# Interface variants of a nanobody against ketosteroid isomerase

Target, ketosteroid isomerase: MIQMHQDLLAKAYAAFNTRNIDAALAVMHPDIEWANLMQGGHVHGHEAVRDYWTHQWSIINPHVEPKKFQLDETGQIAVDVHLVVRDLDGNVMEDRMVQHIYIIKDDLIQRMDIKES

Starting nanobody, numbered sequentially rather than by an antibody scheme: QVQLQESGGGLVQPGGSLRLSCAASGFTFRNYFLSWVRQAPGEGREWVSTIAVHGGTTYYADSVKGRFTIARDNVKNTLYLLMDSLKSDDTAVYYCARQRLSSNEYDYWGQGTQVTVSS

Here is the predicted structure of the unmutated complex.
Amino acid sequence: MIQMHQDLLAKAYAAFNTRNIDAALAVMHPDIEWANLMQGGHVHGHEAVRDYWTHQWSIINPHVEPKKFQLDETGQIAVDVHLVVRDLDGNVMEDRMVQHIYIIKDDLIQRMDIKES
Amino acid sequence: QVQLQESGGGLVQPGGSLRLSCAASGFTFRNYFLSWVRQAPGEGREWVSTIAVHGGTTYYADSVKGRFTIARDNVKNTLYLLMDSLKSDDTAVYYCARQRLSSNEYDYWGQGTQVTVSS
Repeated sequence: MIQMHQDLLAKAYAAFNTRNIDAALAVMHPDIEWANLMQGGHVHGHEAVRDYWTHQWSIINPHVEPKKFQLDETGQIAVDVHLVVRDLDGNVMEDRMVQHIYIIKDDLIQRMDIKES
Repeated sequence: QVQLQESGGGLVQPGGSLRLSCAASGFTFRNYFLSWVRQAPGEGREWVSTIAVHGGTTYYADSVKGRFTIARDNVKNTLYLLMDSLKSDDTAVYYCARQRLSSNEYDYWGQGTQVTVSS
């Protein structure tokens, strides 16, 4: 269970880091709810995630490295992520650890929340 | 040491305008998304507006869209909120806050400036 979900999430992070939106959406549930950095709440569905990430990458250049996966008894997965954000010229703007919280439904990513430590 | 200091609040009549400023120091200003958050007496904090690092991308709460304008000056390290068509519901303490680029959370806050809209 946890290993299969770890492999699913690792694919999503790799797709994000290579800007391969189609690969990332392939591991997401059609009803995906992805945390919205600027307006709060979530973006809903594959089209909204595509638009959100495309916009994000036009203003910053993030890289996300998953470091640790933990499964809780409710089926949520917490991922400790090393985040490096660069500007479009390559200068480091942020370098820190964050936590992403995932819900998996039908073996697809259904929800991502960001949790600060 | 990170510091954020708001100014420009005051008493204004309904329909009036006001310009808030937030002077920033102790960090690389241009590297951060910056936000205005307000709090009316006895209420929780309400997000108002956010501006991205390059200043060309802005976000607004529905309650202020079309009336408020967020801006930044990366040379003077100053964040602004231009408030037009003020209503009594805009009465609050307004805080400037530094947003992390990877989350909708704030790691540093100013002391706040009072805006009062009353006849």

All structures and binding effects here are computed, not measured, and may be mistaken.

## CDR2 Tyr59 and the neighbouring loops

Variant 1 combines p.Tyr59Val in CDR2 with p.Arg100Gln in CDR3, and predicted affinity falls far below that of the starting design, the first incumbent. Tyr59 normally rests against target Met38 and Gln39 and hydrogen-bonds to target His55, while Arg100 forms a salt bridge with target Glu116. The variant cannot be placed reliably, and either swap could be responsible.

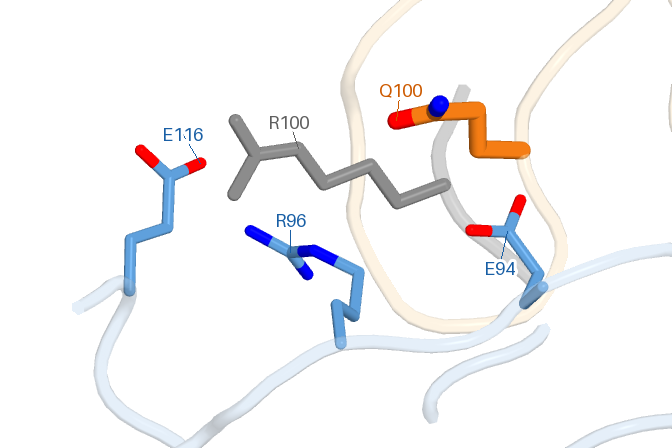
The swap p.Arg100Gln, with the old side chain in gray, the new one in orange, and target Glu94, Arg96 and Glu116 in blue. The close-ups each come from a single predicted structure, whose polar contacts are dashed; a bond that most other predictions lack is treated as absent in the text.

In variant 2, p.Phe33Leu in CDR1 and p.Tyr59Trp are together predicted to destabilize the complex severely. Phe33 covers target Met38 and Ile59 in the incumbent. Leucine offers less surface and tryptophan needs more room than tyrosine, but without a dependable model neither explanation can be checked.

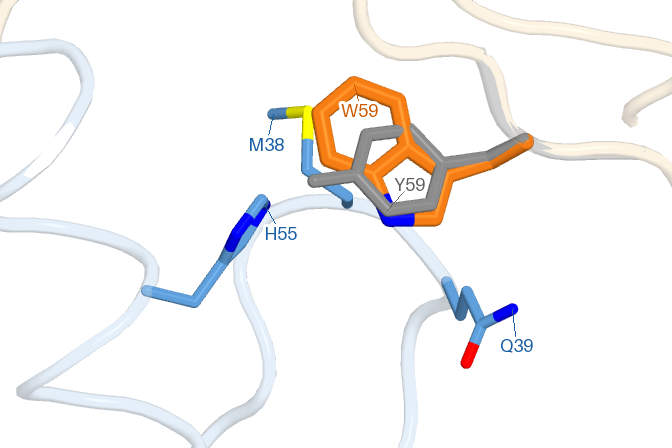
The swap p.Tyr59Trp, laid onto the earlier design's pose, with target Met38, Gln39 and His55.

Variant 3, with p.Leu101His and p.Asn104Ile in CDR3, is predicted to be very harmful. Leu101 ordinarily lies on target Val85 and Met93, and Asn104 beside target Leu37 and Gly40. No clear binding mode emerges. A polar ring may suit the hydrophobic patch poorly, or branched isoleucine may crowd the target loop.

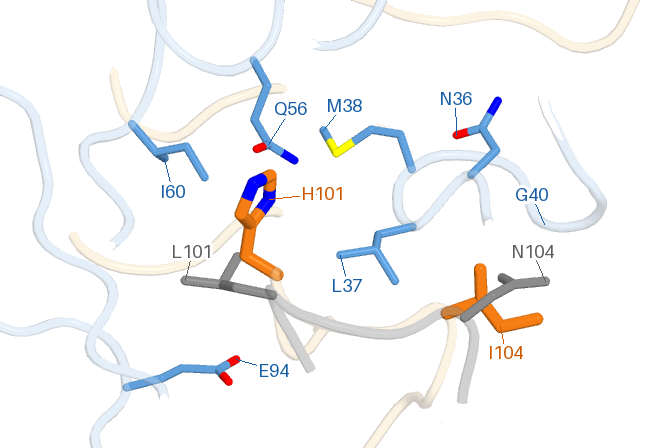
The swaps p.Leu101His and p.Asn104Ile, with target residues including Leu37, Gly40 and Glu94.

Variant 4 pairs p.Tyr59Phe with p.Glu105Met in CDR3 and is expected to reduce affinity. Methionine removes a negative charge near target Glu116, while phenylalanine lacks the hydroxyl for bonding to target His55. That loss may outweigh any relief of repulsion, although the geometry is uncertain and the effects are not separated.

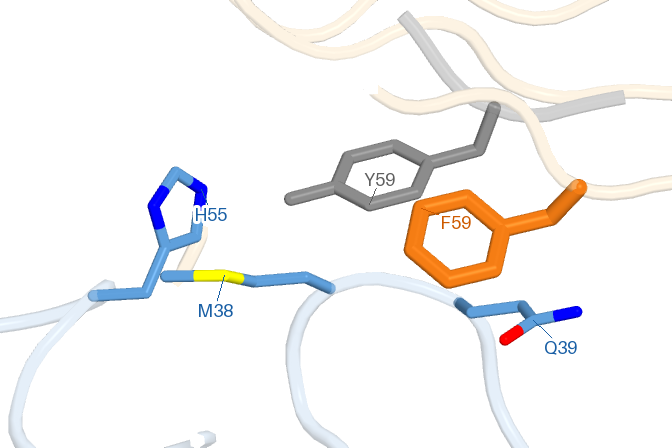
The swap p.Tyr59Phe beside target Met38, Gln39 and His55.

With p.Tyr59Val alone, in variant 5, predicted affinity falls steeply. The binder has no well-defined placement, so this swap suffices for a loss like that of variant 1. Valine is probably too short to cover target Met38 and Gln39, and its side chain cannot hydrogen-bond to target His55.

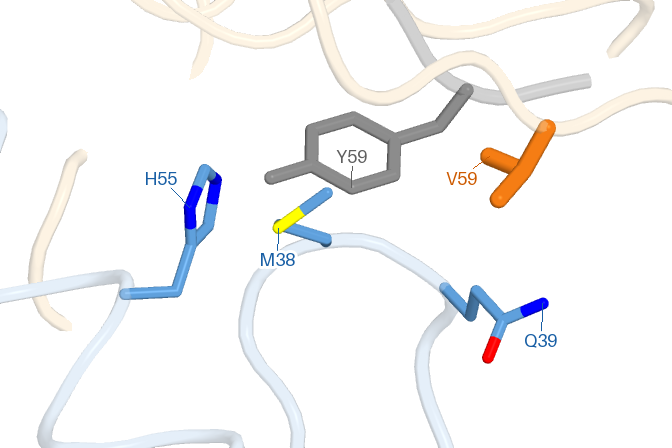
The swap p.Tyr59Val beside target Met38, Gln39 and His55.

## CDR2 position 52 and the polar contacts

Variant 6 introduces p.Ala52Phe in CDR2, which is predicted to be highly harmful. Ala52 only grazes Ile59 on a target helix. A rigid aromatic ring may be more than the space can hold, though the model is too uncertain to show a clash.

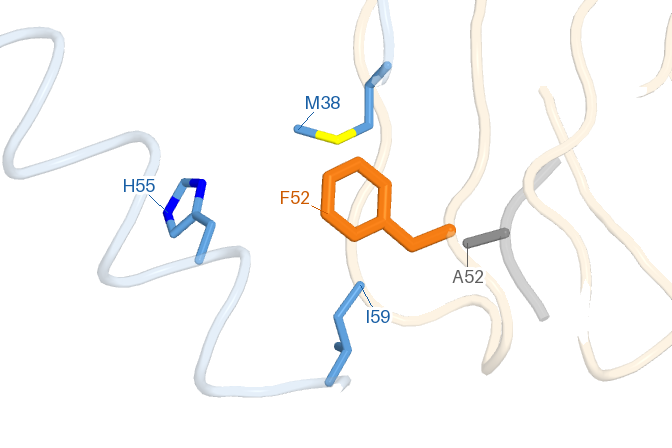
The swap p.Ala52Phe with target Met38, His55 and Ile59.

Variant 7 carries p.Asn31Ser in CDR1 and p.Arg100Asp, and is expected to reduce affinity greatly. In the incumbent, Asn31 touches target Met93 and Arg100 pairs with target Glu116. Aspartate could turn that attraction into repulsion, but the new arrangement is unresolved and the serine may contribute.

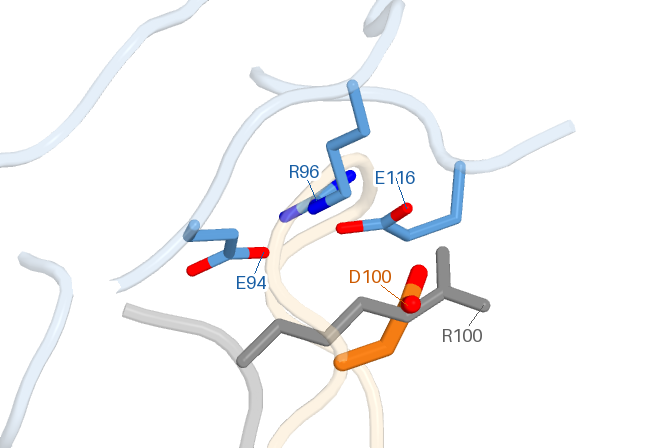
The swap p.Arg100Asp, superposed on the earlier design's pose, with target Glu94, Arg96 and Glu116.

The CDR3 swap p.Ser103Glu, variant 8, is predicted to destabilize the complex strongly. Ser103 hydrogen-bonds to target Glu116. No trustworthy pose is obtained, plausibly because a small hydrogen-bond donor gives way to a longer acid facing another carboxylate.

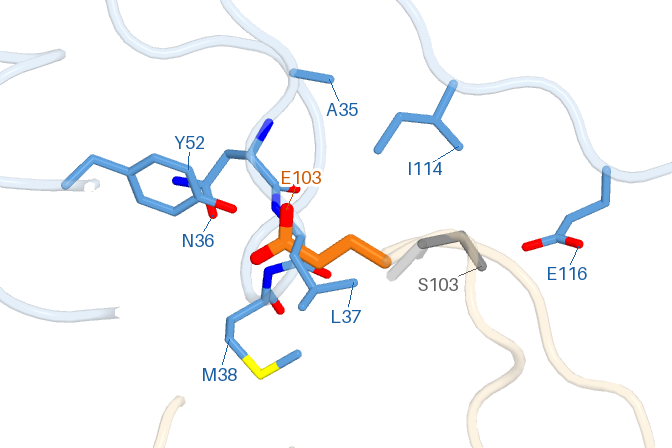
The swap p.Ser103Glu, laid onto the earlier design's pose, with target residues including Leu37, Ile114 and Glu116.

For variant 9, p.Tyr59Gly with p.Arg100Asn, predicted affinity falls sharply. Glycine deletes the ring that meets target Met38 and Gln39, and asparagine removes the charge that pairs with target Glu116. Both losses may matter, but the binder's position is too doubtful to tell.

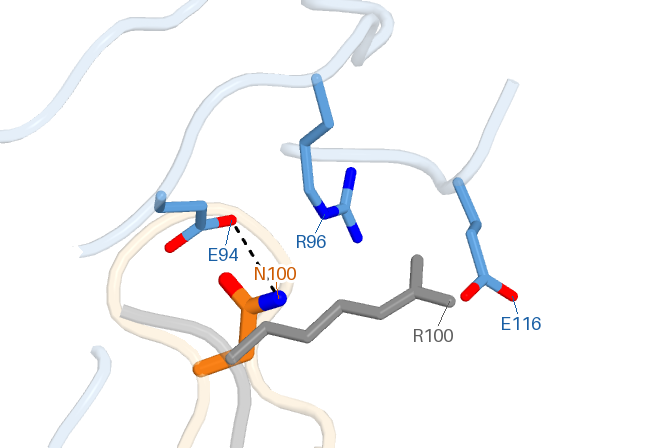
The swap p.Arg100Asn near target Glu94, Arg96 and Glu116.

Variant 10, p.Ala52Leu, is expected to enhance affinity greatly. Where alanine hardly reaches target Ile59, leucine packs against target Met38, and binder Asn31 gains a hydrogen bond to the backbone of target Met93. Leucine seems to fill a hydrophobic gap with a more adaptable shape than phenylalanine. This variant becomes the incumbent.

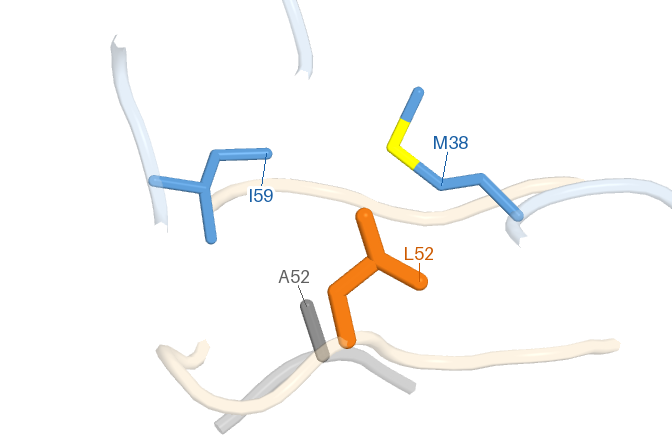
The swap p.Ala52Leu with target Met38 and Ile59.

## CDR3 positions 102 and 104, with CDR1 and CDR2

Variant 11 adds p.Asn104Leu and is predicted to be very harmful. Asn104 sits against target Leu37, whereas the leucine variant finds no convincing placement. That contact does not explain the result, since a hydrophobic neighbour would seem to suit leucine.

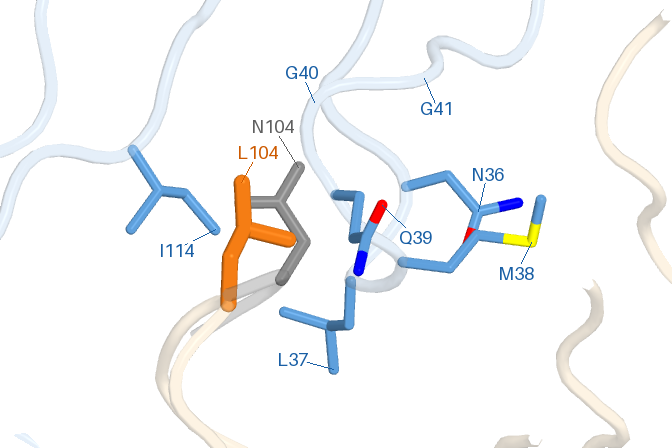
The swap p.Asn104Leu with target Asn36 through Gly41 and Ile114.

In variant 12, p.Asn104Leu comes with p.Gly55Thr in CDR2, and predicted affinity rises. Leu104 now contacts target Ala35 and Ile114 as well as Leu37, and its backbone hydrogen-bonds to target Glu116. Thr55 brushes target Ile59, where glycine has no lasting contact. Binder Leu52 shifts from target Met38 to Ile59, binder His54 replaces Val53 against target Met93, and framework Trp47 regains target Gln39.

Only Thr55 distinguishes this from variant 11, so it appears to make Leu104 acceptable, perhaps by reseating CDR2. It is not tested alone, and both swaps are carried forward.

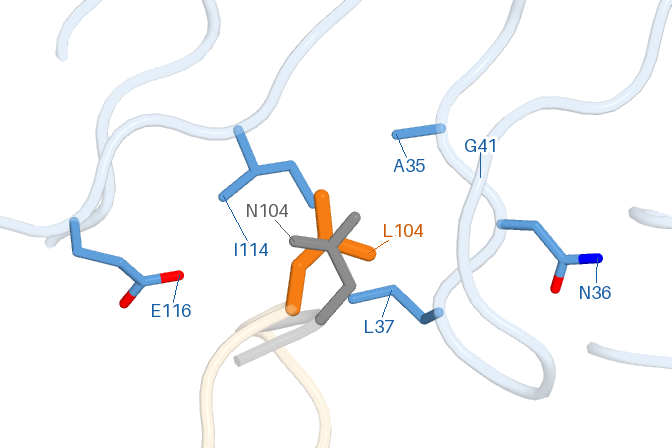
The swap p.Asn104Leu with target residues including Ala35, Leu37, Ile114 and Glu116.

Variant 13, p.Ser102Met in CDR3, is predicted to destabilize the complex substantially. Ser102 touches target Leu83 and hydrogen-bonds to target Glu94 and Arg96. Methionine reaches further, to target residues including Leu37, Ile60 and Val85, but gives up serine's side-chain bonds. The backbone of binder Leu101 also switches from target Glu94 to Arg96, and that of Leu104 releases target Glu116. The added packing apparently cannot repay the disturbed hydrogen bonding.

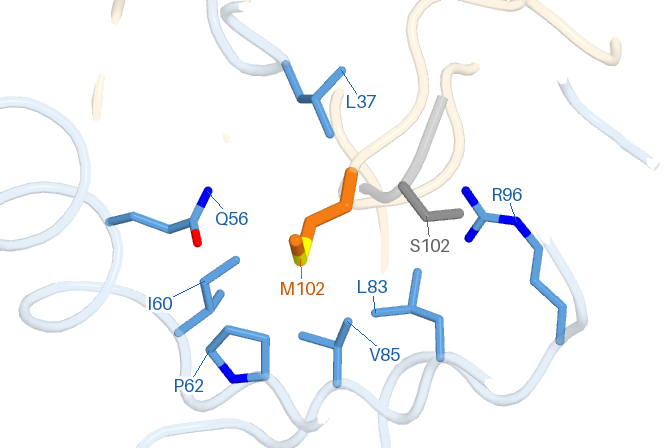
The swap p.Ser102Met among target Leu37, Gln56, Ile60, Pro62, Leu83, Val85 and Arg96.

Together, p.Asn31Asp and p.Ser102Asp in variant 14 are expected to reduce affinity by a wide margin. The binder docks differently, and neither aspartate keeps a stable contact, leaving target Met93, Leu83, Glu94 and Arg96 without these partners. Repulsion between Asp102 and target Glu94 is one possible cause, though the swaps are not separated.

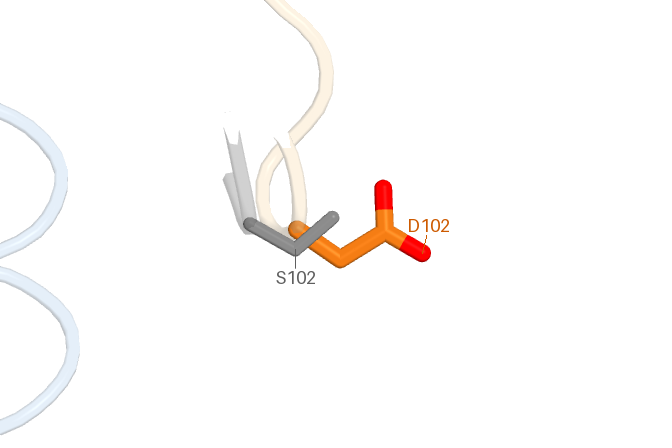
The swap p.Ser102Asp, with the old binder laid onto the new pose and no target residue near enough to draw.

Variant 15 combines p.Tyr59His with p.Leu104Lys, and predicted affinity falls a long way. His59 preserves most of tyrosine's contacts, including the hydrogen bond to target His55, but no longer packs against that residue. Lys104 bonds to the backbone of target Gly41 while losing target Ile114 and Glu116. Poorer packing at either site could account for the drop.

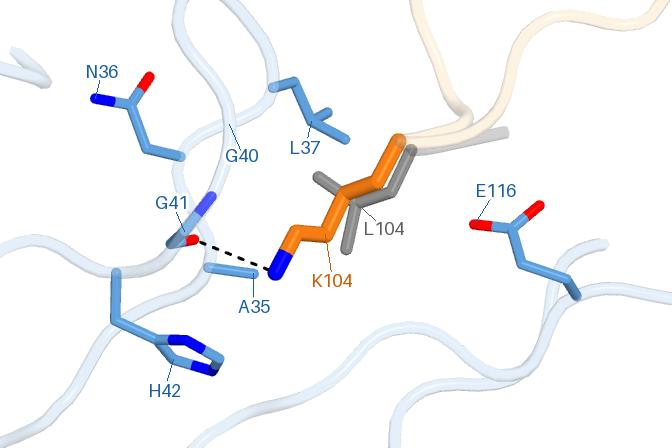
The swap p.Leu104Lys with target residues including Ala35, Leu37, Gly41 and Glu116.

## CDR1 position 30 and the start of CDR3

Variant 16, p.Arg30Gly in CDR1, is predicted to be harmless, with no clear gain. The salt bridge to target Asp87 disappears, and glycine merely skims target Met93. Binder His54 picks up a hydrogen bond to target Asp87, which may compensate. The incumbent is retained.

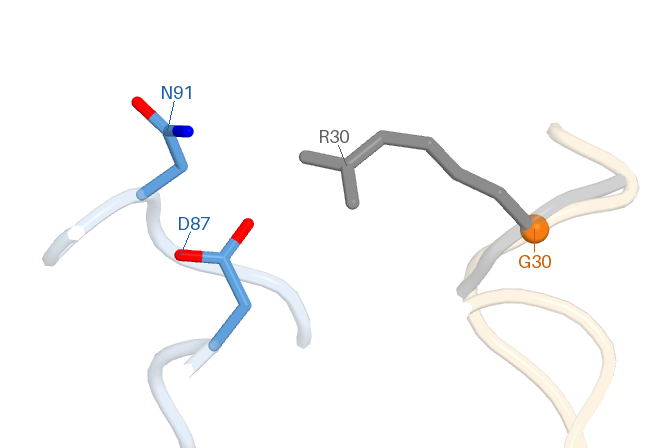
The swap p.Arg30Gly near target Asp87 and Asn91.

Variant 17 joins p.Arg30Asn to p.Gln99Arg in CDR3 and is predicted to stabilize the complex. Gln99 hydrogen-bonds to the backbone of target Leu37, and arginine extends this to Met38, as suits a long side chain rich in donors. Asn30 trades the salt bridge with target Asp87 for a faint touch on Met93, while binder Thr55 settles against target Ile59. Arg99 is a plausible contributor but is not isolated. Both swaps enter the incumbent.

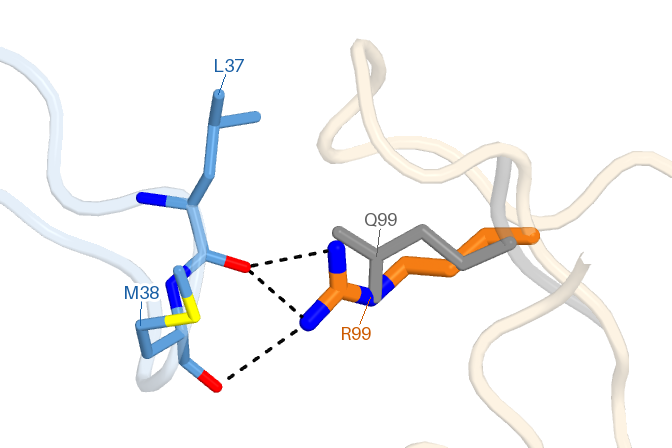
The swap p.Gln99Arg beside target Leu37 and Met38.

In variant 18, p.Asn30Asp and p.Leu101Glu are predicted to be severely harmful. Asn30 scarcely meets the target, whereas Leu101 covers target Val85 and Met93 and bonds through its backbone to target Glu94. Placing a charge on that hydrophobic patch is the likelier problem, though there is neither a reliable structure nor a single swap to confirm it.

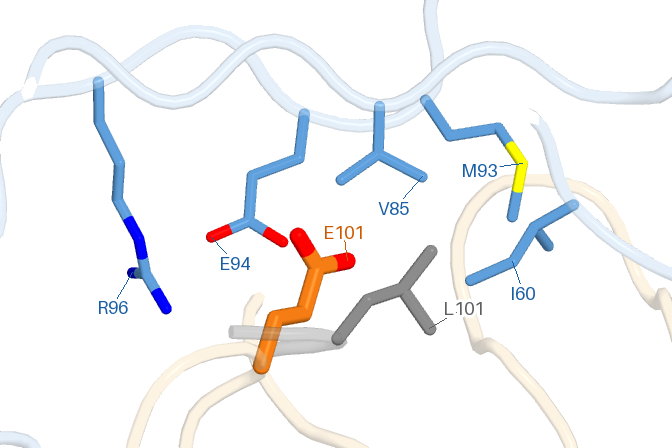
The swap p.Leu101Glu with target Ile60, Val85, Met93, Glu94 and Arg96.

With p.Arg100Asn alone, in variant 19, predicted affinity falls sharply. In this incumbent, Arg100 lies along target Glu94 and Arg96, despite sharing the latter's charge, and has no salt bridge to target Glu116. Asparagine keeps only the Glu94 contact, and binder Thr55 loses its packing on target Ile59. Arginine's reach may therefore matter as well as its charge.

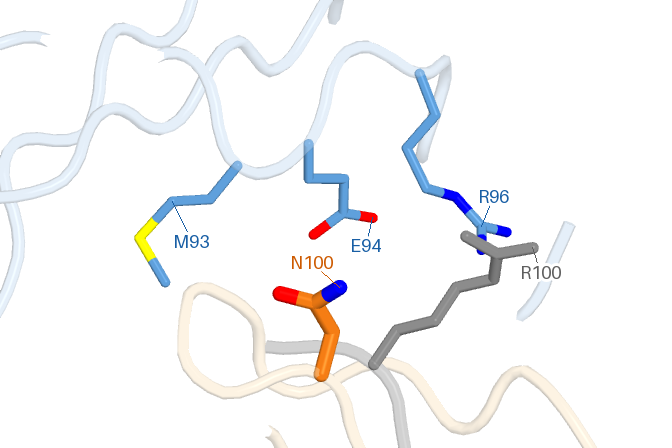
The swap p.Arg100Asn with target Met93, Glu94 and Arg96.

## The whole interface

The best design overall is variant 17, with predicted affinity far above that of the start and a confidently modelled interface. It carries p.Arg30Asn, p.Ala52Leu, p.Gly55Thr, p.Gln99Arg and p.Asn104Leu.

Final nanobody: QVQLQESGGGLVQPGGSLRLSCAASGFTFNNYFLSWVRQAPGEGREWVSTILVHTGTTYYADSVKGRFTIARDNVKNTLYLLMDSLKSDDTAVYYCARRRLSSLEYDYWGQGTQVTVSS

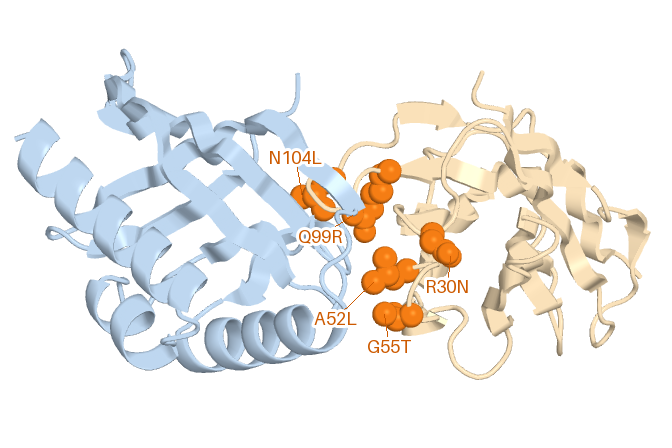
The final complex, with the target in pale blue, the binder in pale orange and side chains that differ from the start as orange spheres.

Around target Met38, Gln39, His55 and Ile59, the predictions favor closely sized aromatic and aliphatic side chains. Binder position 59 does best as tyrosine, which supplies both a ring and a hydroxyl, and position 52 as leucine rather than alanine or phenylalanine. Binder Phe33 and Trp47 add packing, and Arg99, favored together with Asn30, bonds to the target loop's backbone. Leu104 is favored against target Leu37 only when accompanied by Thr55.

Across target Leu83, Val85, Met93, Glu94, Arg96 and Glu116, the predictions favor a CDR3 with a long arginine at 100, a hydrophobic leucine at 101 and small, hydrogen-bonding serines at 102 and 103. Binder position 30 appears comparatively tolerant. The changes to avoid, on these predictions, are shortening Tyr59 or Arg100, introducing acids at binder positions 100 to 103 (tested alone only at 103), and exchanging the hydrogen bonds of Ser102 for hydrophobic bulk.